# A nanobody against a halobacterial cupin domain-containing protein

Target sequence: MSDEPNEAREPRESHTSRIVRPADDWTGESDDGSRWKRLAQLAGGDRLGCTLEELLPGHDPLPYHYHTANEEAMYVLDGRGTLRTPAGEAEVRAGDYVSFPVGEDGAHTVENASQTPLRYLAVSTMIEPDVVVYPDEETLCVNVGAAPGRPRGEFTLRKSFSMRDGSDV

Starting nanobody, numbered sequentially like the target: QVQLQESGGGLVQPGGSLRLSCAASGFVDEIFFMRWYRQAPGEEREFVAFILVEDDYTNYADSVKGRFTISRDNGKNTLYLQMNSLKPEDTAVYFCVAYLFDGHSSWGQGTQVTVSS

Co-folded model of the target and the binder:
């Protein structure tokens, strides 16, 4: 017989720091009610990043970007999204897996142009140092101690630069 | 969390000027870059201006280049949009937006700018 819930669910939910449950608090929320839960961080992961994203219709997407050291992926749990990559736009929906390799070919952003919530897992390696490049903004950010999903630590180095004058040569 | 408060909107005649302000509070050290957007009734939001927080690199929509200037006051965590030579087509609600290093954004509530004779 498993633990009897009481309130009773308390003992089951308190058993280990390696489990993140649906009832656990969200890590963040935007003004439109879109929200995210940093699953790997909450469960103590330090080499594999994983964030549950819930994007409401019309939510301002995360900026179009790629990484120089970290591979990313997404797995759609529910709803539909419009994915932008160097190959153009494509619809993604529940059950779809998308790979975002290191480098320009992995550039991406996803938006919810539908009428229902989009829920997906954002997965990444957590390799340092890493450079995140934002082609639309012509900027980049160098990260040490702040790899995707890692909380800021004592040894965090995070510096951003425009690409305009340095990249033409 | 970052909270944004816009101010400085209003009614102005064509050819006039306004200066919008956006005061940032909360975890302001997490801000990567900031933007102004605008939205006229029945239209989609339109990019206006961009600033990279650390080195003040800026960029503008073609429709406002030479007329609008985005800037920051580092000491007050305040973003500005100086709008000169205003035209009726600049009429819109203007939004200040902060993009954080984790990629998520925070939006102000918007301030109305109306350019009318």
């Amino acid at each position: 017989m498993s633990d009897e819930p009481n309130e009773a669910r308390e003992p089951r939910e308190s058993h280990t720091s390696r489990i993140v449950r649906p009832a656990d608090d969200w890590t963040g929320e935007s003004d439109d009610g879109s929200r995210w839960k940093r699953l790997a961080q909450l469960a103590g992961g330090d080499r594999l990043g994983c964030t549950l994203e819930e994007l409401l219709p019309g939510h301002d997407p995360l900026p179009y970007h790629y990484h120089t050291a970290n591979e990313e992926a997404m797995y759609v749990l529910d709803g539909r999204g419009t994915l932008r990559t160097p190959a153009g736009e494509a619809e993604v929906r529940a059950g779809d897996y998308v790979s975002f390799p290191v480098g320009e070919d992995g550039a991406h952003t996803v938006e919810n142009a539908s009428q229902t919530p989009l829920r997906y897992l954002a997965v990444s390696t957590m390799i340092e140092p890493d450079v995140v490049v934002y082609p639309d903004e012509e900027t980049l950010c160098v990260n040490v101690g702040a790899a995707p999903g890692r909380p800021r630590g004592e040894f965090t180095l995070r510096k951003s630069f425009s690409m305009r004058d340095g990249s033409d040569v | 969390q970052v909270q944004l408060q816009e101010s400085g909107g209003g009614l102005v005649q064509p050819g006039g000027s306004l200066r919008l302000s956006c005061a940032a509070s909360g975890f302001v050290d997490e801000i990567f870059f900031m933007r102004w957007y605008r939205q006229a009734p029945g239209e989609e939001r339109e990019f206006v201006a961009f600033i990279l927080v650390e080195d003040d690199y800026t960029n503008y929509a073609d429709s406002v280049k030479g007329r609008f200037t985005i800037s920051r006051d580092n000491g007050k965590n305040t973003l500005y949009l100086q709008m000169n030579s205003l035209k009726p087509e600049d009429t819109a609600v203007y939004f200040c937006v902060a993009y954080l290093f984790d990629g998520h954004s925070s939006w102000g509530q918007g301030t109305q700018v109306t350019v009318s004779s």

All structures and binding effects described here are computational predictions, not measurements.

## The three CDRs

F33->W + S106->G was predicted to bind much worse than the starting design, the initial baseline. In CDR1, F33 lay against target P63 and E137, and the larger tryptophan also reached Y134 and T139. In CDR3, glycine gave up a marginal contact with target D31. Binder Y57 lost its hydrogen bond to target E138, so the extra bulk may have disturbed neighboring interactions.

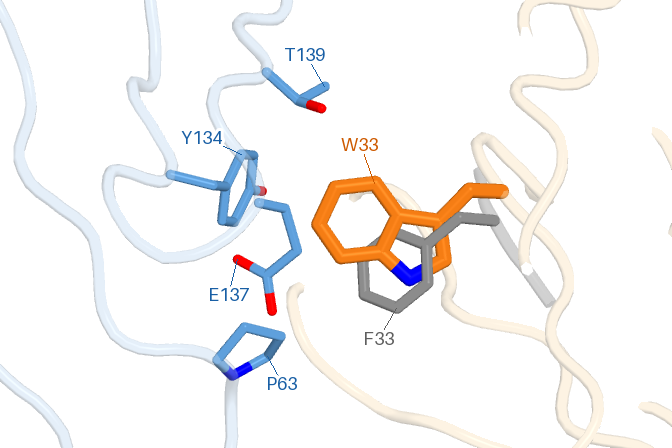
F33->W near target P63, Y134, E137 and T139, with the old side chain gray, the new one orange and target residues blue. In every panel, a dashed line is a polar contact in that particular model; the text follows the consensus of the predictions, so the two can differ.

L52->T + F101->D was a far poorer predicted binder. In CDR2, threonine gave up most of leucine's contact with target T139, S160 and F161. In CDR3, aspartate exchanged packing against target C141 and R158 for salt bridges to R152 and R158. The pose shifted and binder E30 lost its own bridge to R158, suggesting competition between the acids.

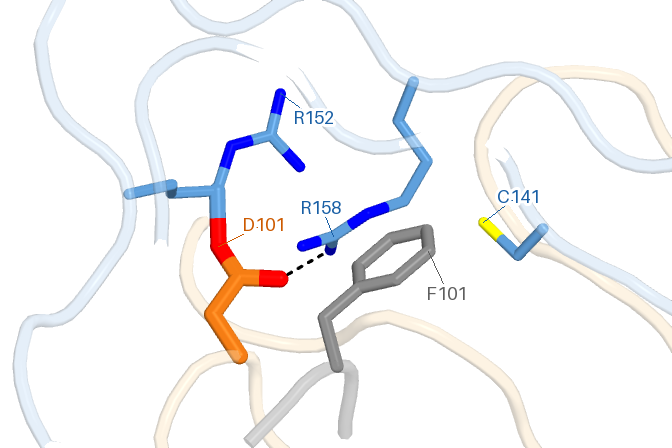
F101->D with target C141, R152 and R158.

D29->Q + V97->H was predicted to weaken binding greatly. CDR1 position 29 only grazed target R158 either way. In CDR3, histidine gained a hydrogen bond to target D60, but binder H104 lost one to target E53, perhaps because the larger side chain disturbed the loop.

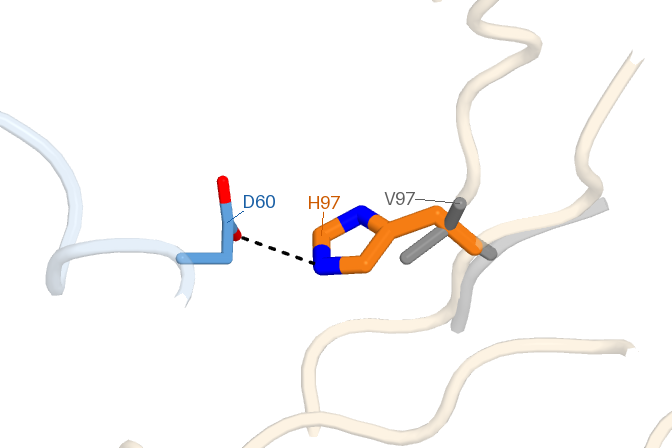
V97->H beside target D60.

F32->L + G103->I was predicted to bind better and became the baseline. In CDR1, leucine kept contact with target Y134 and C141 but not S160. In CDR3, glycine had only brushed target L62 and P63, whereas isoleucine offered a hydrophobic surface to W36. Binder F101 moved from target C141 toward H67 and V132, and binder E54 paired with target K159. Better packing is a plausible cause, though neither mutation was tested alone.

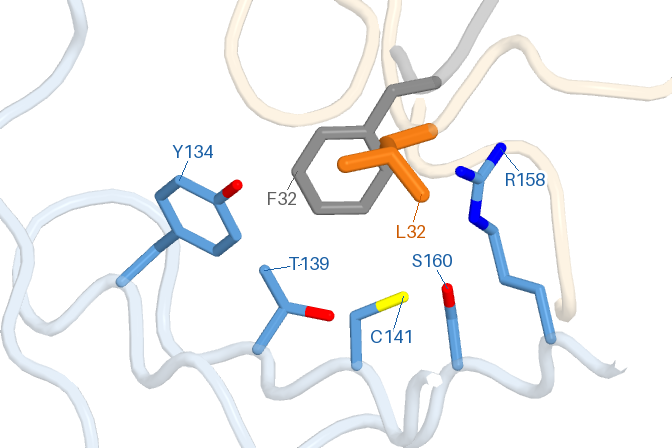
F32->L among target Y134, T139, C141, R158 and S160.

## CDR3 and its neighbors

L100->R + S105->G, both in CDR3, left predicted binding essentially unchanged and was not kept. Neither residue at position 100 touched the target consistently. Glycine lost serine's hydrogen bond to target D60, and binder E30 lost its bridge to target R158, so both interactions appeared dispensable here.

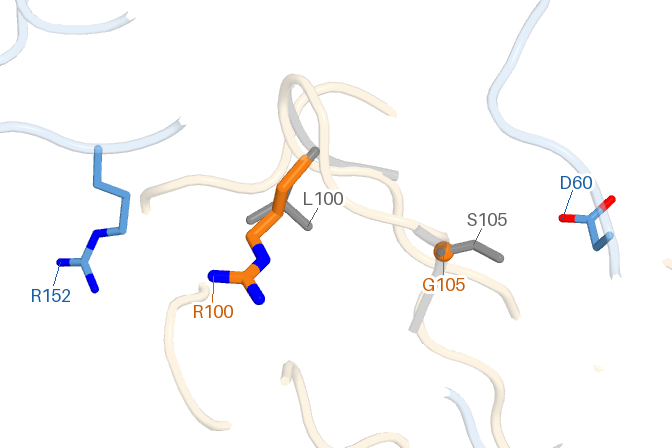
S105->G + L100->R with target D60 and R152.

F101->Y + H104->R, also in CDR3, was predicted to weaken binding. F101 had occupied a broad patch including target V132, N143, A146 and P151, while tyrosine met only C141 and R158. H104 had hydrogen-bonded to target E53 and H59. Arginine formed a salt bridge with E53 but lost H59 and approached target R38, where like charges probably repelled.

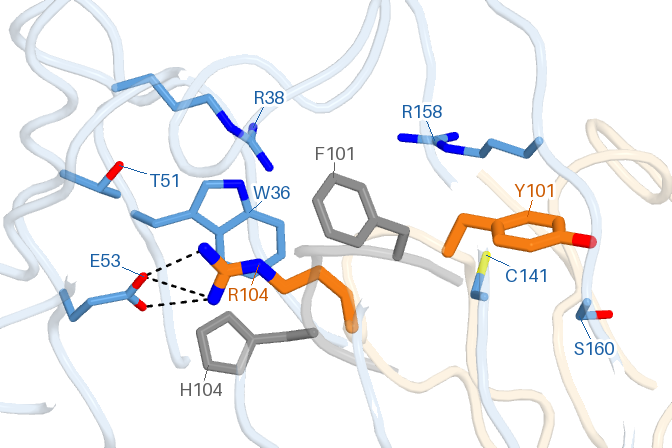
F101->Y + H104->R with target W36, R38, E53, C141 and R158.

Y99->K + I103->L made a much poorer predicted binder. In CDR3, lysine replaced tyrosine's hydrogen bond to target D60 with a salt bridge, and leucine left target W36 for L62, P63, H65 and Y134. Binder F101 lost target H67 and V132, suggesting that the new contacts came at the expense of the loop's earlier fit.

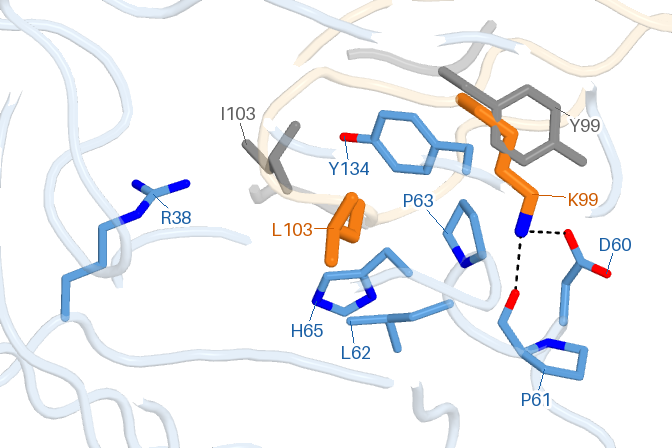
I103->L + Y99->K with target D60, P61, L62, P63, H65 and Y134.

Y57->R + F101->Y was predicted to strengthen binding, and both mutations entered the baseline. In CDR2, Y57 had rested against target R164. Arginine instead formed a salt bridge with target E138 and hydrogen bonds to the backbone of E137 and E138, a natural match for this acidic stretch. This time Y101 retained most of phenylalanine's patch, including target V132, N143, A146, A147, P151 and R158. The new polar contacts may explain the gain, but neither mutation was isolated.

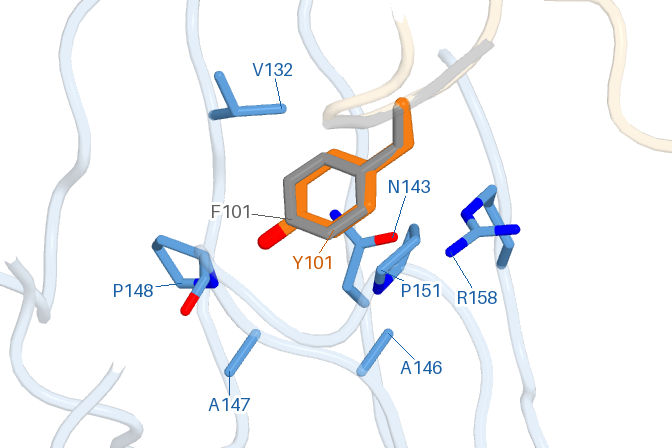
F101->Y among target V132, N143, A146, A147, P148, P151 and R158.

## CDR1 and CDR3 along the target's loops and strands

F33->S + D102->V was predicted to bind far worse, and no reliable bound arrangement emerged. In the baseline, F33 of CDR1 covered target P63, Y134 and E137, while D102 of CDR3 made a salt bridge to target R38 and a hydrogen bond to the G149 backbone. Serine lacks the ring and valine the charge, so either loss could have mattered.

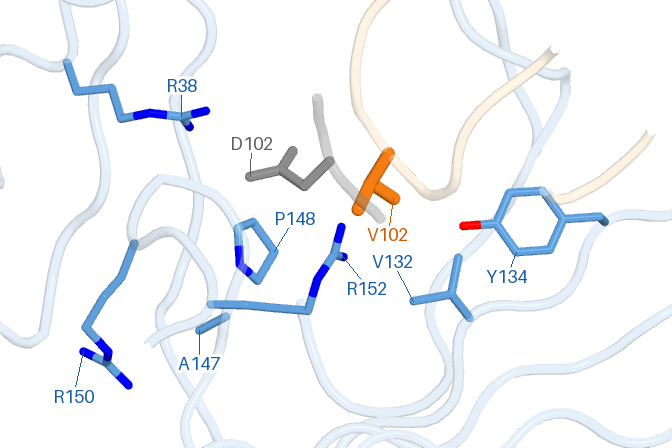
D102->V with target R38, V132, Y134, A147, P148, R150 and R152.

F27->P + S105->T sharply weakened predicted binding. In CDR1, proline lost the ring's contact with target R152 and may have constrained the loop. In CDR3, threonine still hydrogen-bonded to target D60, through that residue's backbone. The salt bridge from binder R57 to target E138 also disappeared.

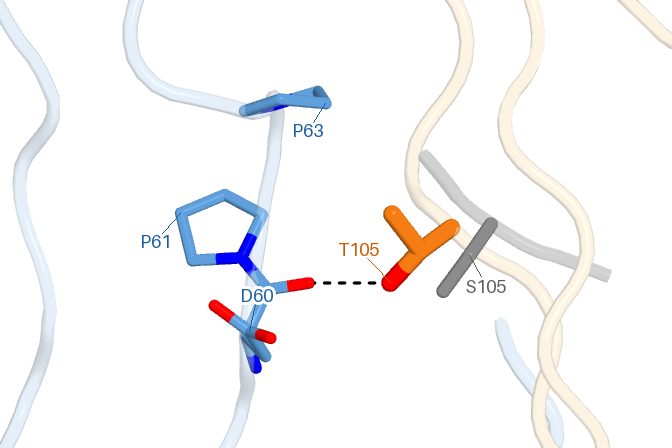
S105->T near target D60, P61 and P63.

F27->I + L32->K, both in CDR1, was a poorer predicted binder. Isoleucine scarcely reached target R152, and lysine kept Y134 but lost C141. Binder Y101 also left target V132, N143 and A146. A flat ring probably suits the arginine better, and a charge may be unwelcome beside Y134 and C141.

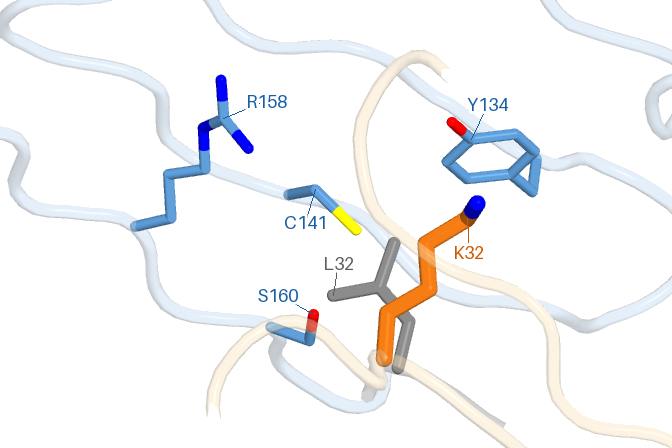
L32->K near target Y134, C141, R158 and S160.

Y99->F + D102->E was predicted to bind much worse, although both CDR3 mutations were conservative. Without the hydroxyl, position 99 lost its hydrogen bond to target D60. The longer glutamate lost the R38 salt bridge and the G149 hydrogen bond, and approached the target's acidic E72. Precise placement of these polar groups seemed to matter.

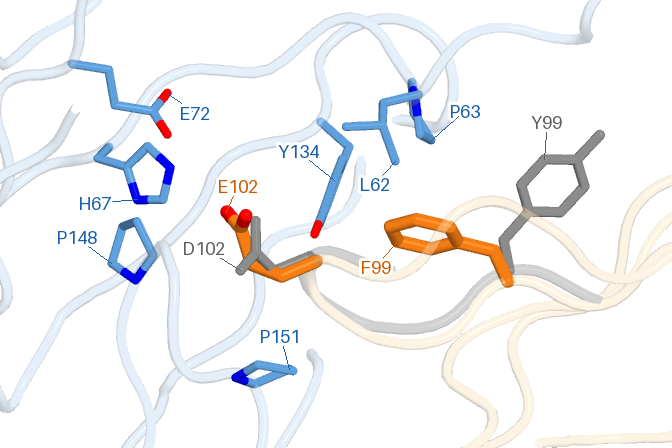
D102->E + Y99->F with target L62, P63, H67, E72, Y134, P148 and P151.

For R35->H + Y101->Q, predicted binding fell steeply. In CDR1, histidine replaced the salt bridge to target E137 with a hydrogen bond. In CDR3, glutamine hydrogen-bonded to target N143 but surrendered the ring's broad packing. The new bonds were apparently poor substitutes for charge pairing and surface coverage.

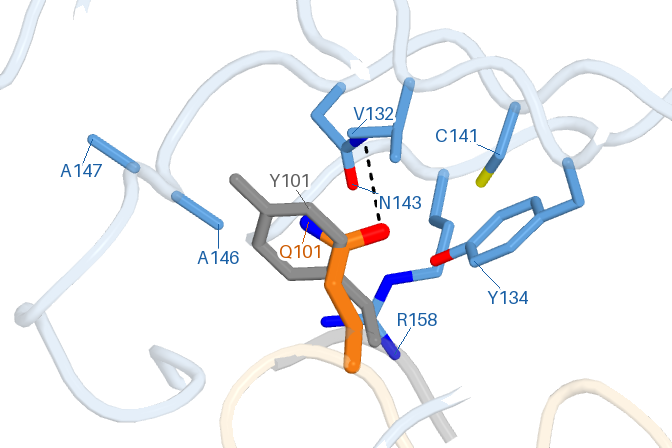
Y101->Q among target V132, Y134, C141, N143, A146, A147 and R158.

F27->T + Y99->L was a far poorer predicted binder, with no dependable placement on the target. It removed the CDR1 ring beside target R152 and the CDR3 ring that met target D60 and P63. Leucine also cannot supply tyrosine's hydrogen bond, but the new contacts were too uncertain to settle the cause.

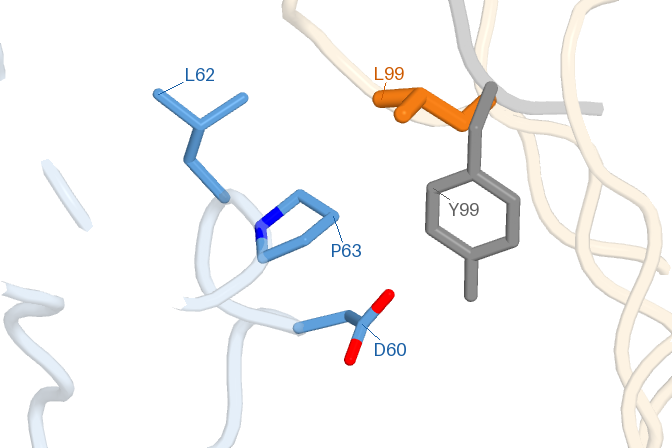
Y99->L with target D60, L62 and P63.

## The surface around target W36 and E53

F33->W + H104->R was predicted to bind worse. In CDR1, tryptophan touched the same target residues as phenylalanine. In CDR3, arginine again paired with target E53, lost H59 and L62, and came close to R38. The pose shifted, and binder R57 lost its bridge to target E138.

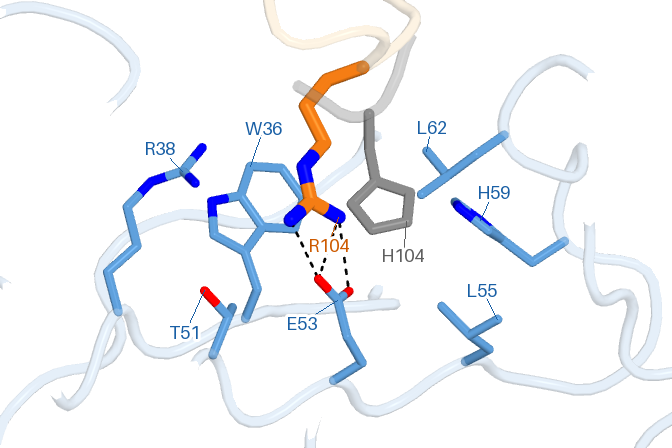
H104->R among target W36, R38, E53, L55, H59 and L62.

E54->D + H104->R weakened predicted binding. In CDR2, the shorter aspartate traded the salt bridge to target K159 for hydrogen bonds to S160. R104 again sat near target R38, and the pose shifted. All variants with this arginine fared worse, which implicates charge repulsion or the loss of histidine's fit, although it was never tested alone.

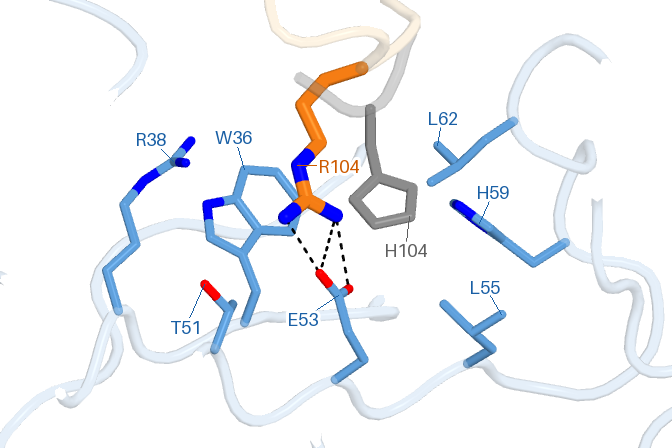
H104->R with target W36, R38, T51, E53, L55, H59 and L62.

E30->Q + H104->Y was predicted to bind much worse. In CDR1, glutamine replaced the salt bridges to target R152 and R158 with a hydrogen bond to R158. In CDR3, tyrosine reached further, to target L55, P61 and Y120, but lost the hydrogen bond to H59. Either the missing charge or the larger ring could have been responsible.

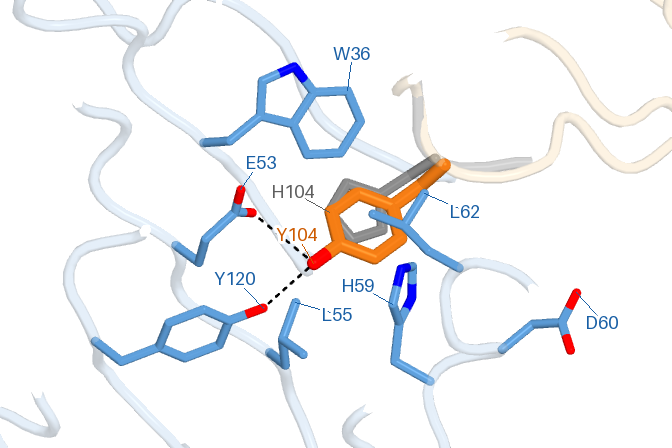
H104->Y among target W36, E53, L55, H59, D60, L62 and Y120.

## What this target wants from a binder

The best design carried F32->L + Y57->R + F101->Y + G103->I. It had a confidently modelled interface and was predicted to bind far better than the starting nanobody.

Final sequence: QVQLQESGGGLVQPGGSLRLSCAASGFVDEILFMRWYRQAPGEEREFVAFILVEDDRTNYADSVKGRFTISRDNGKNTLYLQMNSLKPEDTAVYFCVAYLYDIHSSWGQGTQVTVSS

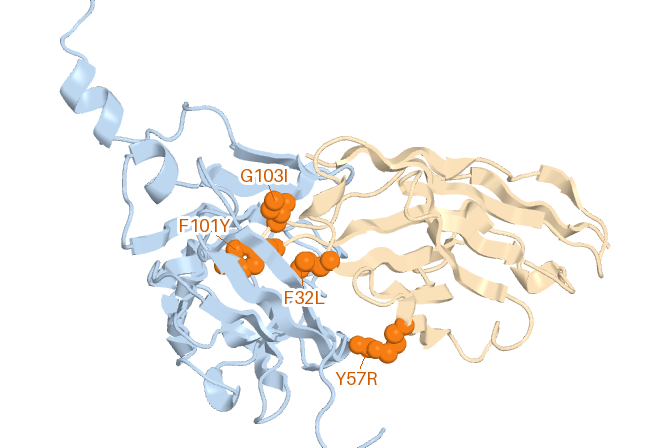
The whole final complex, with the target pale blue, the binder pale orange and side chains that differ from the start as orange spheres.

Because mutations came in pairs, preferences at single positions remain inferences. In CDR3, the predictions favored tyrosine at 99 for target D60, an aromatic ring at 101 for the patch around V132 and P151, a short acid at 102 for R38, and histidine at 104 for E53 and H59. They also favored isoleucine at 103, which finally lay against target P151.

In CDR1 and CDR2, they favored phenylalanine at 27 and 33, against target R152 and the P63/Y134 surface respectively, and leucine at 32 and 52, against C141 and T139. Binder charges complemented the target's: E30 with R152 and R158, R35 with E137, E54 with K159, and R57 with E138.

The predictions argued against removing the aromatic rings at 27, 33, 99 and 101, enlarging 33 or 104, lengthening the acid at 102, and placing a positive charge near target R38. A new salt bridge or hydrogen bond often failed to help when established contacts were lost with it.